Reading a nanobody interface one edit at a time

The target in these notes is a YtkA-like domain-containing protein from Planctomycetes bacterium Poly30, and the sequence shown may be one domain of it. The binder is a nanobody, a single antibody domain that meets its target mainly through three loops called CDR1, CDR2 and CDR3. Both chains are numbered sequentially from their first residue, so the nanobody numbers do not follow an antibody scheme.

Target sequence: MLLASGAAWLTGACSDSTDRTQGIRAALRFEPAPHVGTVHCTVALTDASGDLAACTDVELEATMNHAGMVPVFASAHPEGDGVFTSTLEFTMGGDWILFVRGKTDDGRAFETVSDVPGVRHLPKTAAPDSVPAPGPGE

Starting nanobody: EVQLVESGGGLVQAGGSLRLSCAASGSTSGSLIMRWYRQAPGKQRELVASIYSNGSTYYVDSVKGRFTISRDNAENTLYLQMNSLKPEDTAVYYCWDLVYRGGSTEYWGQGTQVTVSS

Predicted structure:
């Protein structure tokens, strides 16, 4: 029964600022599904507790694993409560890397790095998953 | 595997200049982005400047017009020219490399101290 001791323990030890994320995580959604072209991106920023985090000055930077590609920059528009929207131009299908930068509500700079899963060449009439490696069970 | 080693830090008076270097060694093929970050005393590590594989650059507002990032591909060396230095530029400066090989991997240098006295 040590419910209160955890709070006291946090006051001194968590000030290590070498981590550039500052505990912020970014969750990304794309509409329409990611493809070559212009897509709408929704970004939900959460703190280490998993709660939506109010942030300011939020900017996105996206790039691919190909030399010679021009990075894409976009400002994110706040929608309230740590949710932001933006528009991104995907020039190729494949793996993209997205950086989200901004400031926490107490003014500390943060940056996150996300892989952007599932950026595809144009959507196809894809077979539903075939499943073999029932592996994930998800 | 990539190892990054910074050099060129030191003590300088306000208004002065320094040039930081970052030597990359190991397997550096696949580098997509190189950057400088800095961490001031009591603050978080933050982006300063980026250089991309196409040669374009990005700077945070606080250093635009004073700092220049550049890269020498023949020497595998990243540079940061810092002019018109201010006391608020005092920080440990870190070199960073993003390398893609079947996935992206970030590499960090050990940092070099820059101290700007007023």
């Amino acid at each position: 029964m040590l419910l209160a001791s955890g709070a006291a323990w946090l006051t001194g030890a968590c000030s290590d600022s070498t981590d550039r994320t500052q505990g912020i995580r970014a969750a990304l959604r794309f509409e329409p599904a990611p493809h070559v072209g212009t897509v709408h991106c929704t970004v939900a920023l959460t703190d280490a507790s998993g709660d939506l985090a109010a942030c300011t000055d939020v900017e996105l930077e996206a790039t691919m694993n190909h030399a010679g590609m021009v990075p894409v920059f976009a400002s994110a528009h706040p929608e309230g409560d740590g949710v932001f929207t933006s528009t991104l131009e995907f020039t190729m299908g494949g793996d993209w890397i997205l950086f989200v930068r901004g400031k926490t509500d107490d003014g500390r700079a943060f940056e996150t790095v996300s892989d952007v899963p599932g950026v595809r060449h144009l959507p196809k009439t894809a077979a539903p998953d075939s499943v073999p490696a029932p592996g994930p069970g998800e | 595997e990539v190892q990054l080693v910074e050099s060129g830090g030191g003590l300088v008076q306000a208004g002065g200049s320094l040039r930081l270097s970052c030597a990359a060694s190991g397997s550096t093929s696949g580098s997509l982005i190189m950057r400088w970050y800095r961490q001031a005393p009591g603050k978080q590590r933050e982006l300063v400047a980026s250089i991309y594989s196409n040669g374009s650059t990005y700077y945070v507002d606080s250093v635009k017009g004073r700092f220049t990032i550049s890269r020498d591909n023949a020497e595998n060396t990243l540079y940061l020219q810092m002019n018109s230095l201010k006391p608020e530029d005092t920080a440990v400066y870190y070199c960073w490399d993003l390398v893609y090989r079947g996935g992206s991997t970030e590499y960090w240098g050990q940092g070099t101290q820059v101290t700007v006295s007023s």

The site on the target was a patch of strands with loops at its edge. Its middle was greasy, with I97, F99 and V113 close together and F73 further out. Charged residues were set around and among these: E61, E111 and D115 were negative, while R20 and R101 were positive. A loop running from M64 to P71 formed one border and offered both side chains and exposed backbone.

The starting nanobody addressed this patch with all three loops. From CDR1, binder L32 touched the target's N65 and H66, I33 touched T63 and F99, and R35 formed salt bridges with E61 and E111. From CDR2, binder Y52 made a hydrogen bond to E61, and Y58 lay against F73. From CDR3, binder L98 met I97, Y100 met N65, and E106 formed a salt bridge with R20.

Every structure and every outcome described here was computed, and nothing was measured. In each trial, one or more edits were made to the reference, meaning the best design so far, and the result was compared with that reference.

Trial 1 made the edit L98->M in CDR3. It was expected to help, and it became the new reference. Binder L98 had rested on the target's I97, and M98 was modelled against F99 instead. Both side chains are greasy, but methionine is longer and more flexible, which may have suited this part of the hydrophobic patch.

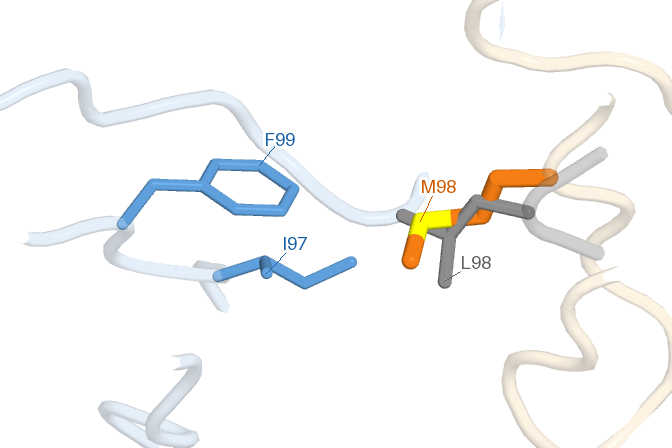
Close-up of L98->M with the target's I97 and F99; the old side chain is gray, the new one orange and the target's residues blue. Throughout, dashed lines are the polar contacts of just the one model drawn; the text counts only contacts that most of the models share.

Trial 2 made the edit Y52->F in CDR2. It was expected to hurt badly, so the reference stayed as it was. Binder Y52 had made a hydrogen bond to the target's E61 and had also touched E61 and P71. The model could not place F52 with confidence, so its new contacts are unknown. Phenylalanine differs from tyrosine only in lacking the hydroxyl group, so the likely reason is the loss of the polar link to E61.

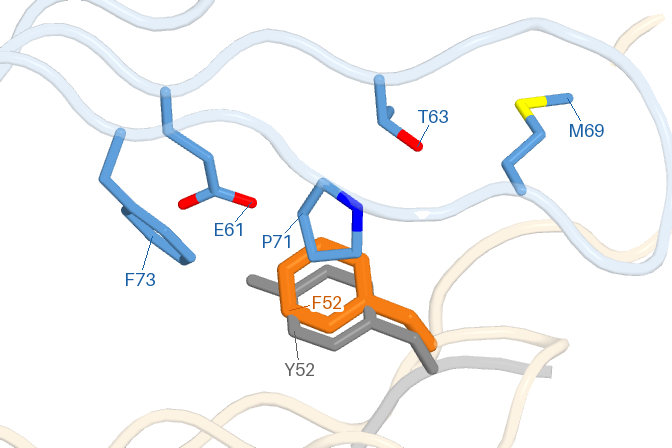
Close-up of Y52->F with the target's E61, T63, M69, P71 and F73.

Trial 3 made the edit E106->D in CDR3. It was expected to hurt, though not as severely as the edit before it, and the reference was kept. Binder E106 formed a salt bridge with the target's R20, and D106 was modelled forming the same one. The listed contacts therefore do not explain the loss. Aspartate carries the same charge on a shorter side chain, so a less comfortable reach to R20 is one possible reason.

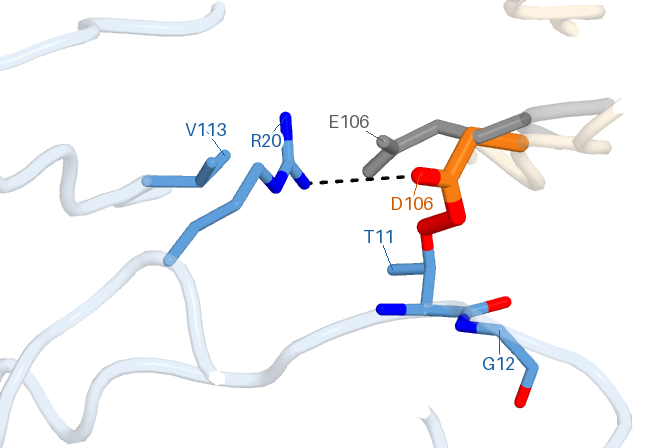
Close-up of E106->D with the target's T11, G12, R20 and V113.

Trial 4 combined N54->G in CDR2 with G103->K in CDR3. Together they were expected to hurt, and neither was carried forward. Binder N54 had rested on the target's G68, while G54 came only lightly near H66, G68 and M69. G103 had made no steady contact, and K103 came only lightly near D115. Elsewhere, the binder's Q44 gained a hydrogen bond to the backbone of A109, and S104 gained one to D115 through its own backbone, while L47 lost its contact with the target's R101. These mixed changes do not account for the result, and the trial cannot say which edit was responsible.

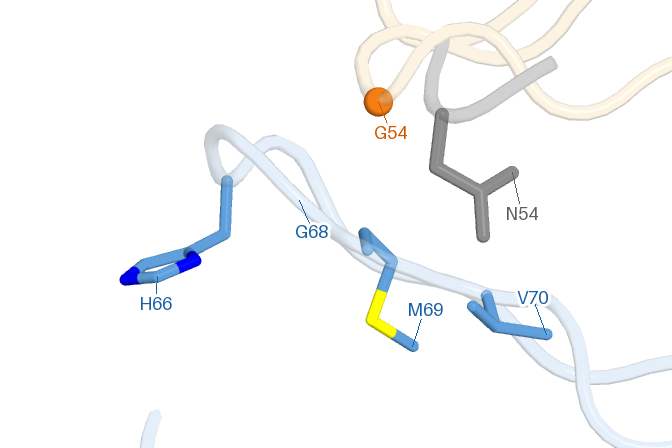
Close-up of N54->G with the target's H66, G68, M69 and V70.

Trial 5 combined L32->V in CDR1 with N54->G and S56->T in CDR2. The set was expected to help, and all three edits entered the reference. Binder L32 had been touching the target's N65, whereas V32 reached T63, M64, N65 and I97. G54 again made only light contact with the loop, near H66, A67 and M69. S56 had been only loosely near P71, and T56 settled against it. There were losses too, since Y58 no longer touched F73 and Y100 no longer touched N65. The wider contact at position 32 may have contributed, but the three edits arrived together and the trial does not separate them.

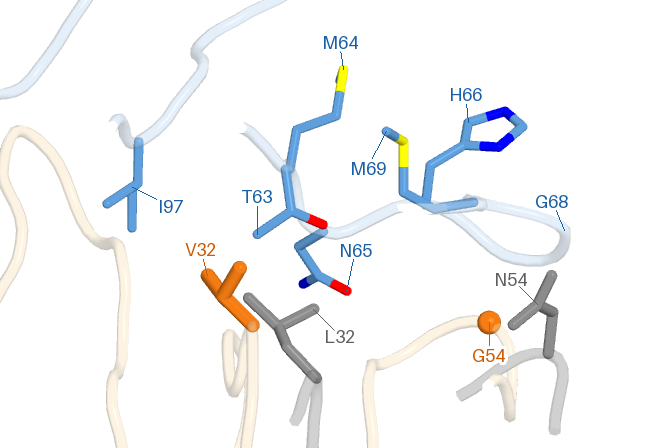
Close-up of L32->V and N54->G with the target's T63, M64, N65, H66, G68, M69 and I97.

Trial 6 made the edit S53->T in CDR2. It was expected to make little difference, and S53 was retained. Binder S53 had made hydrogen bonds to the side chain of the target's N65 and to the backbone of M64 and H66. T53 kept the bond to N65 and rested on N65 and H66, but the bonds to the backbone were no longer seen. Threonine keeps serine's hydroxyl and adds a methyl group, so extra contact may have offset the lost bonds.

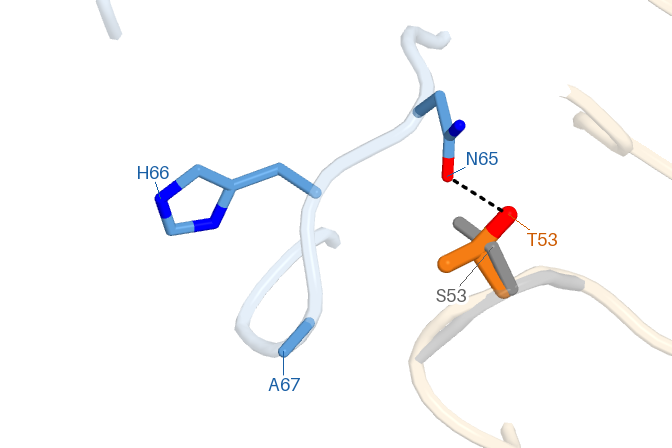
Close-up of S53->T, with the old binder laid onto the new pose, and the target's N65, H66 and A67.

Trial 7 combined V32->L in CDR1, G54->D in CDR2 and S104->T in CDR3. The combination was expected to hurt badly, and the reference did not change. Binder V32 had touched the target's T63, M64, N65 and I97, while L32 touched only N65 and H66. D54 gained contact with G68 and V70. S104 had made hydrogen bonds to D115 through both its backbone and its side chain, and T104 kept only its contact with I97. Losses at positions 32 and 104 could each have mattered, but this trial alone cannot divide the blame.

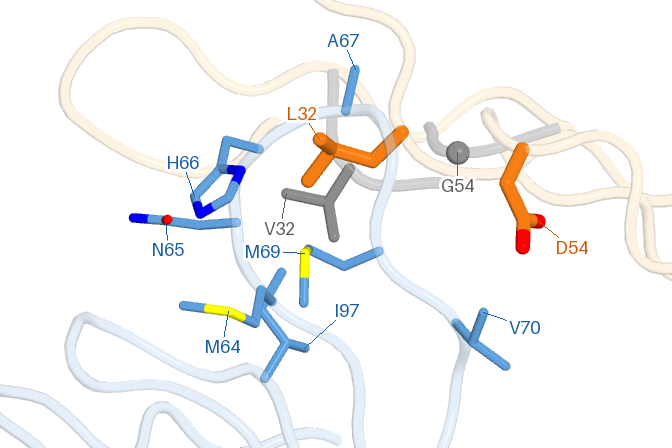
Close-up of V32->L and G54->D with the target's M64, N65, H66, A67, M69, V70 and I97.

Trial 8 made the edit V32->L by itself. It was expected to hurt badly, and V32 stayed in the reference. This isolated the CDR1 change from the trial before. The binder's L32 kept only N65, giving up T63, M64 and I97. Contacts returned elsewhere, from Y58 to F73 and from Y100 to N65, yet they did not rescue the prediction. The likely reason is size: the smaller valine seems to fit this spot better than the bulkier leucine.

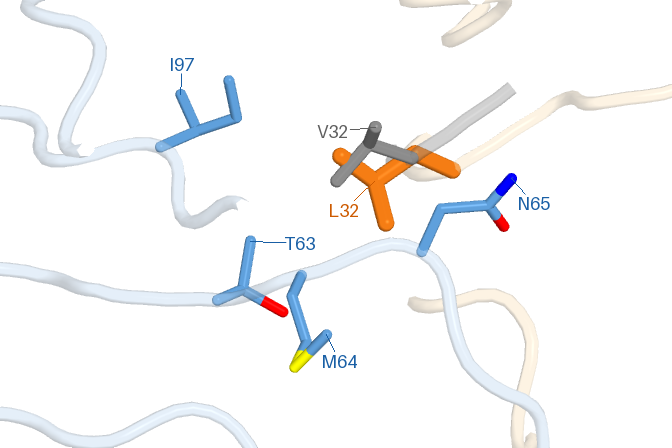
Close-up of V32->L with the target's T63, M64, N65 and I97.

Trial 9 combined G54->D in CDR2 with T105->V and E106->Q in CDR3. These edits were expected to hurt badly, and none was adopted. D54 rested on the target's G68, and residue 105 had no steady contact before or after. Binder E106 had held its salt bridge with R20, whereas Q106 came only lightly near D16 and V113. Glutamine is neutral and cannot form a salt bridge, which is a plausible part of the loss, though the other two edits may have shared in it.

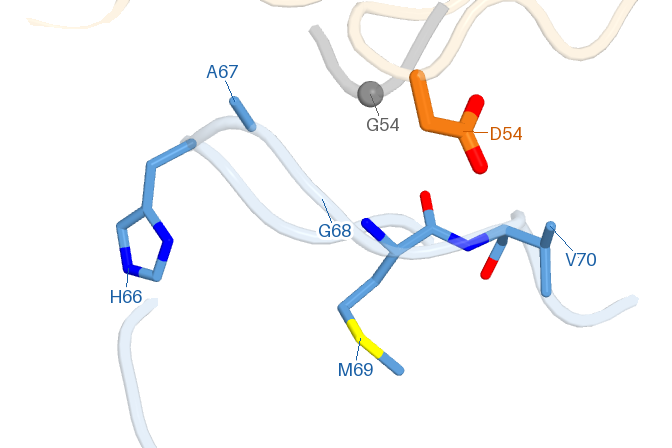
Close-up of G54->D with the target's H66, A67, G68, M69 and V70.

Trial 10 made the edit Y58->I in CDR2. It was expected to help, and I58 joined the reference. Binder Y58 had no steady contact in the current reference, having lost its earlier one with the target's F73. I58 restored that contact. Isoleucine is wholly greasy, so it may suit the hydrophobic surface of F73 better than tyrosine with its polar hydroxyl.

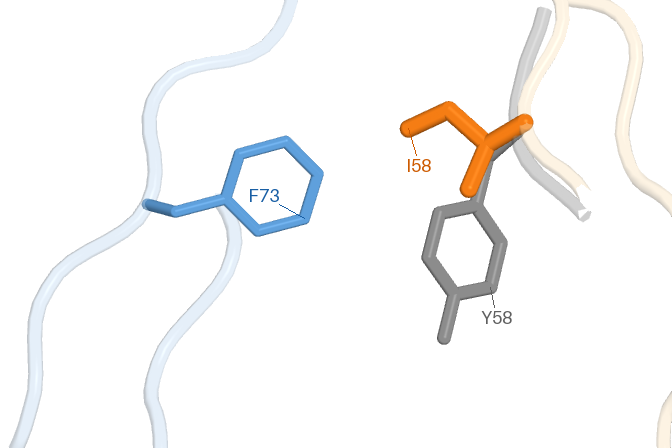
Close-up of Y58->I with the target's F73.

Trial 11 combined Y100->I with G103->A, both in CDR3. The pair was expected to hurt badly, and both edits were dropped. Binder Y100 had by now come to touch the target's D95, I97 and D115, and I100 kept only I97. A103 stayed loosely near D115, much as G103 had. M98 and S104 also lost their contacts with I97. The smaller, non-aromatic side chain at position 100 may have covered too little of the surface, though G103->A was not tested separately.

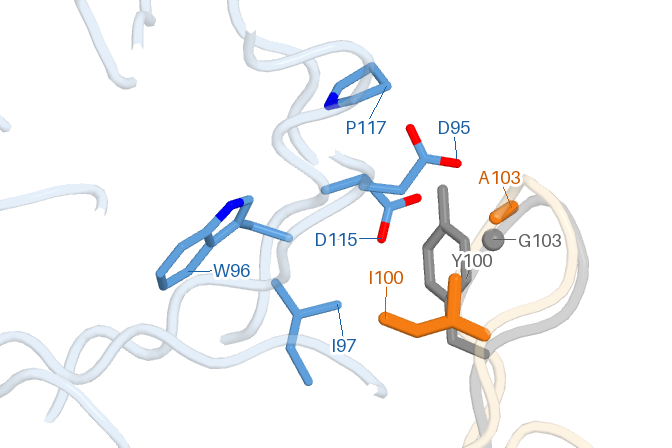
Close-up of Y100->I and G103->A with the target's D95, W96, I97, D115 and P117.

Trial 12 combined T56->R in CDR2 with E106->K in CDR3. Together they were expected to hurt badly, and the reference stood. Binder T56 had touched the target's P71, and E106 had paired with R20. Neither new side chain could be placed with confidence. Lysine puts a positive charge where a negative one had faced the positive R20, so repulsion is a reasonable suspicion, but T56->R may also have done harm.

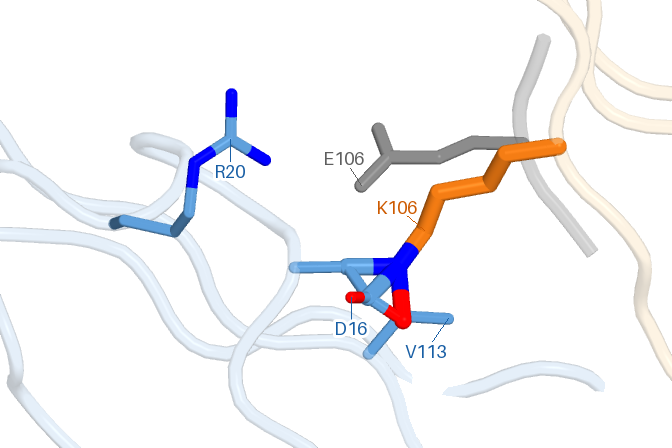
Close-up of E106->K with the target's D16, R20 and V113.

Trial 13 made the edit I58->M in CDR2. It was expected to leave the design about level, and I58 was kept. Both side chains rested on the target's F73. Both are greasy and of similar size, which may be why the swap mattered so little.

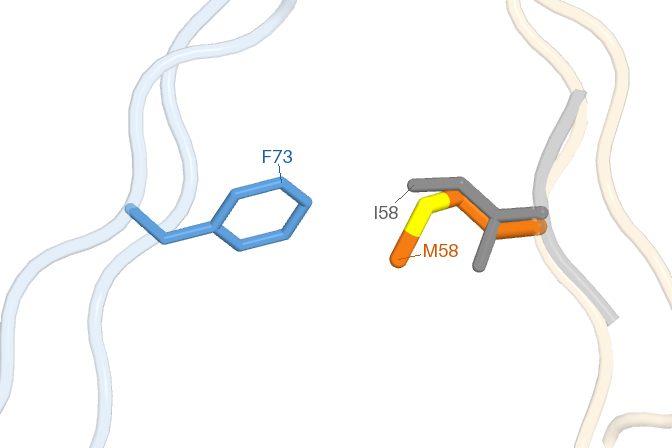
Close-up of I58->M with the target's F73.

Trial 14 combined Y52->S in CDR2 with G103->I in CDR3. The two were expected to hurt badly, and neither was carried forward. Binder Y52 had made a hydrogen bond to the target's E61 and had touched E61, T63 and P71, while G103 had been only loosely near D115. Neither replacement could be placed with confidence. Serine has a hydroxyl but is far smaller than tyrosine and has no ring, so it may have been unable to replace those contacts. The share owed to G103->I is unknown.

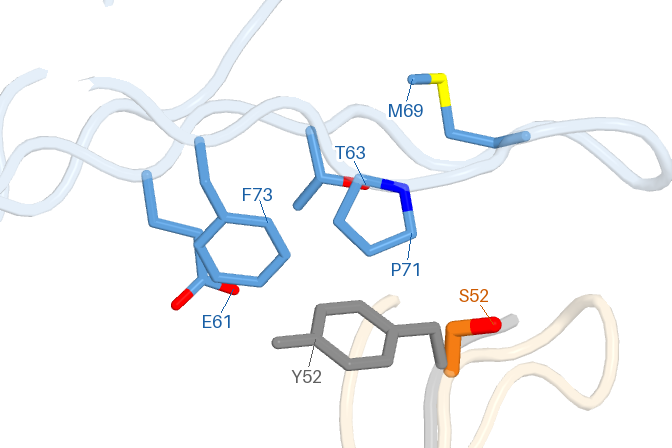
Close-up of Y52->S, with the variant laid onto the earlier design's pose, and the target's E61, T63, M69, P71 and F73.

Trial 15 made the edit M98->L in CDR3, reversing the change from the first trial in a design that had since moved on. It was expected to hurt badly, and M98 remained. Binder M98 had touched the target's I97, F99 and V113, and L98 kept I97 and F99 but not V113. The shorter side chain probably covered less of the greasy patch.

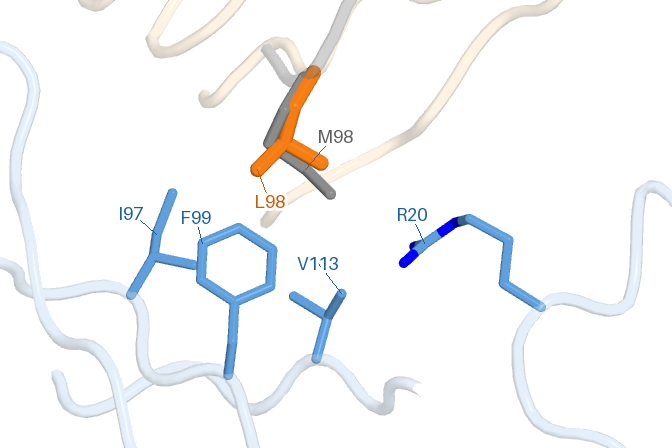
Close-up of M98->L with the target's R20, I97, F99 and V113.

Trial 16 combined I33->V in CDR1 with G103->K in CDR3. The pair was expected to help, and both edits entered the reference. Binder I33 had touched the target's T63 and F99, and V33 kept only F99, while the neighboring V32 gained contact with T63. K103 was only loosely near D115, as G103 had been. The smaller valine may have let residues 32 and 33 share the surface better, but the gain cannot be assigned to either edit.

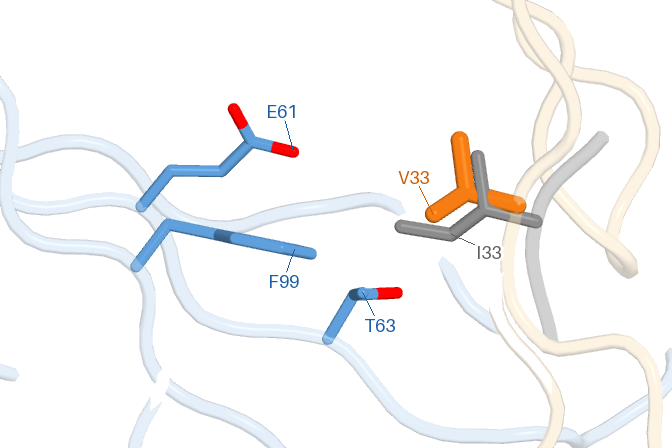
Close-up of I33->V with the target's E61, T63 and F99.

The reference at the end of the trials was the best design overall, and its predicted binding was far better than that of the starting nanobody. It differed from the start by L32->V, I33->V, N54->G, S56->T, Y58->I, L98->M and G103->K.

Best design: EVQLVESGGGLVQAGGSLRLSCAASGSTSGSVVMRWYRQAPGKQRELVASIYSGGTTIYVDSVKGRFTISRDNAENTLYLQMNSLKPEDTAVYYCWDMVYRGKSTEYWGQGTQVTVSS

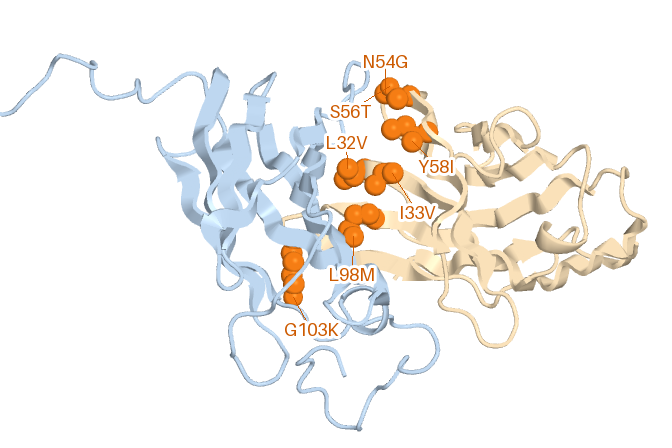
The whole final complex, with the target in pale blue, the binder in pale orange and the side chains that differ from the start shown as orange spheres.

What does this target want from a binder? The predictions favor a greasy center with well-placed polar and charged partners around it. At position 98, they favor methionine over leucine for the patch formed by I97, F99 and V113, a preference seen in both directions. At position 32, they favor the compact valine over leucine beside T63, M64, N65 and I97. At position 58, a greasy side chain is favored against F73, and isoleucine and methionine did about equally well.

Among the polar positions, tyrosine at 52 looks important for E61, since removing its hydroxyl alone was predicted to be very costly. Glutamate at 106 is favored opposite R20. Even aspartate was predicted to be worse, and the neutral and positive replacements fell in sets that did far worse. At position 53, serine and threonine both appear acceptable near N65. Binder R35 kept its salt bridges with E61 and E111 throughout, but it was never varied, so its importance is untested.

Other lessons are less certain. Tyrosine at 100 seems useful beside D95, I97 and D115, but it was changed only alongside residue 103. Valine at 33, glycine at 54, threonine at 56 and lysine at 103 all belong to the best design, yet none was tested alone. Both N54->G and G103->K also appeared in a set that was expected to hurt. On these predictions, the changes to avoid are leucine at 32 or 98, loss of the tyrosine at 52, and loss of the negative charge at 106, with the last resting partly on combined edits.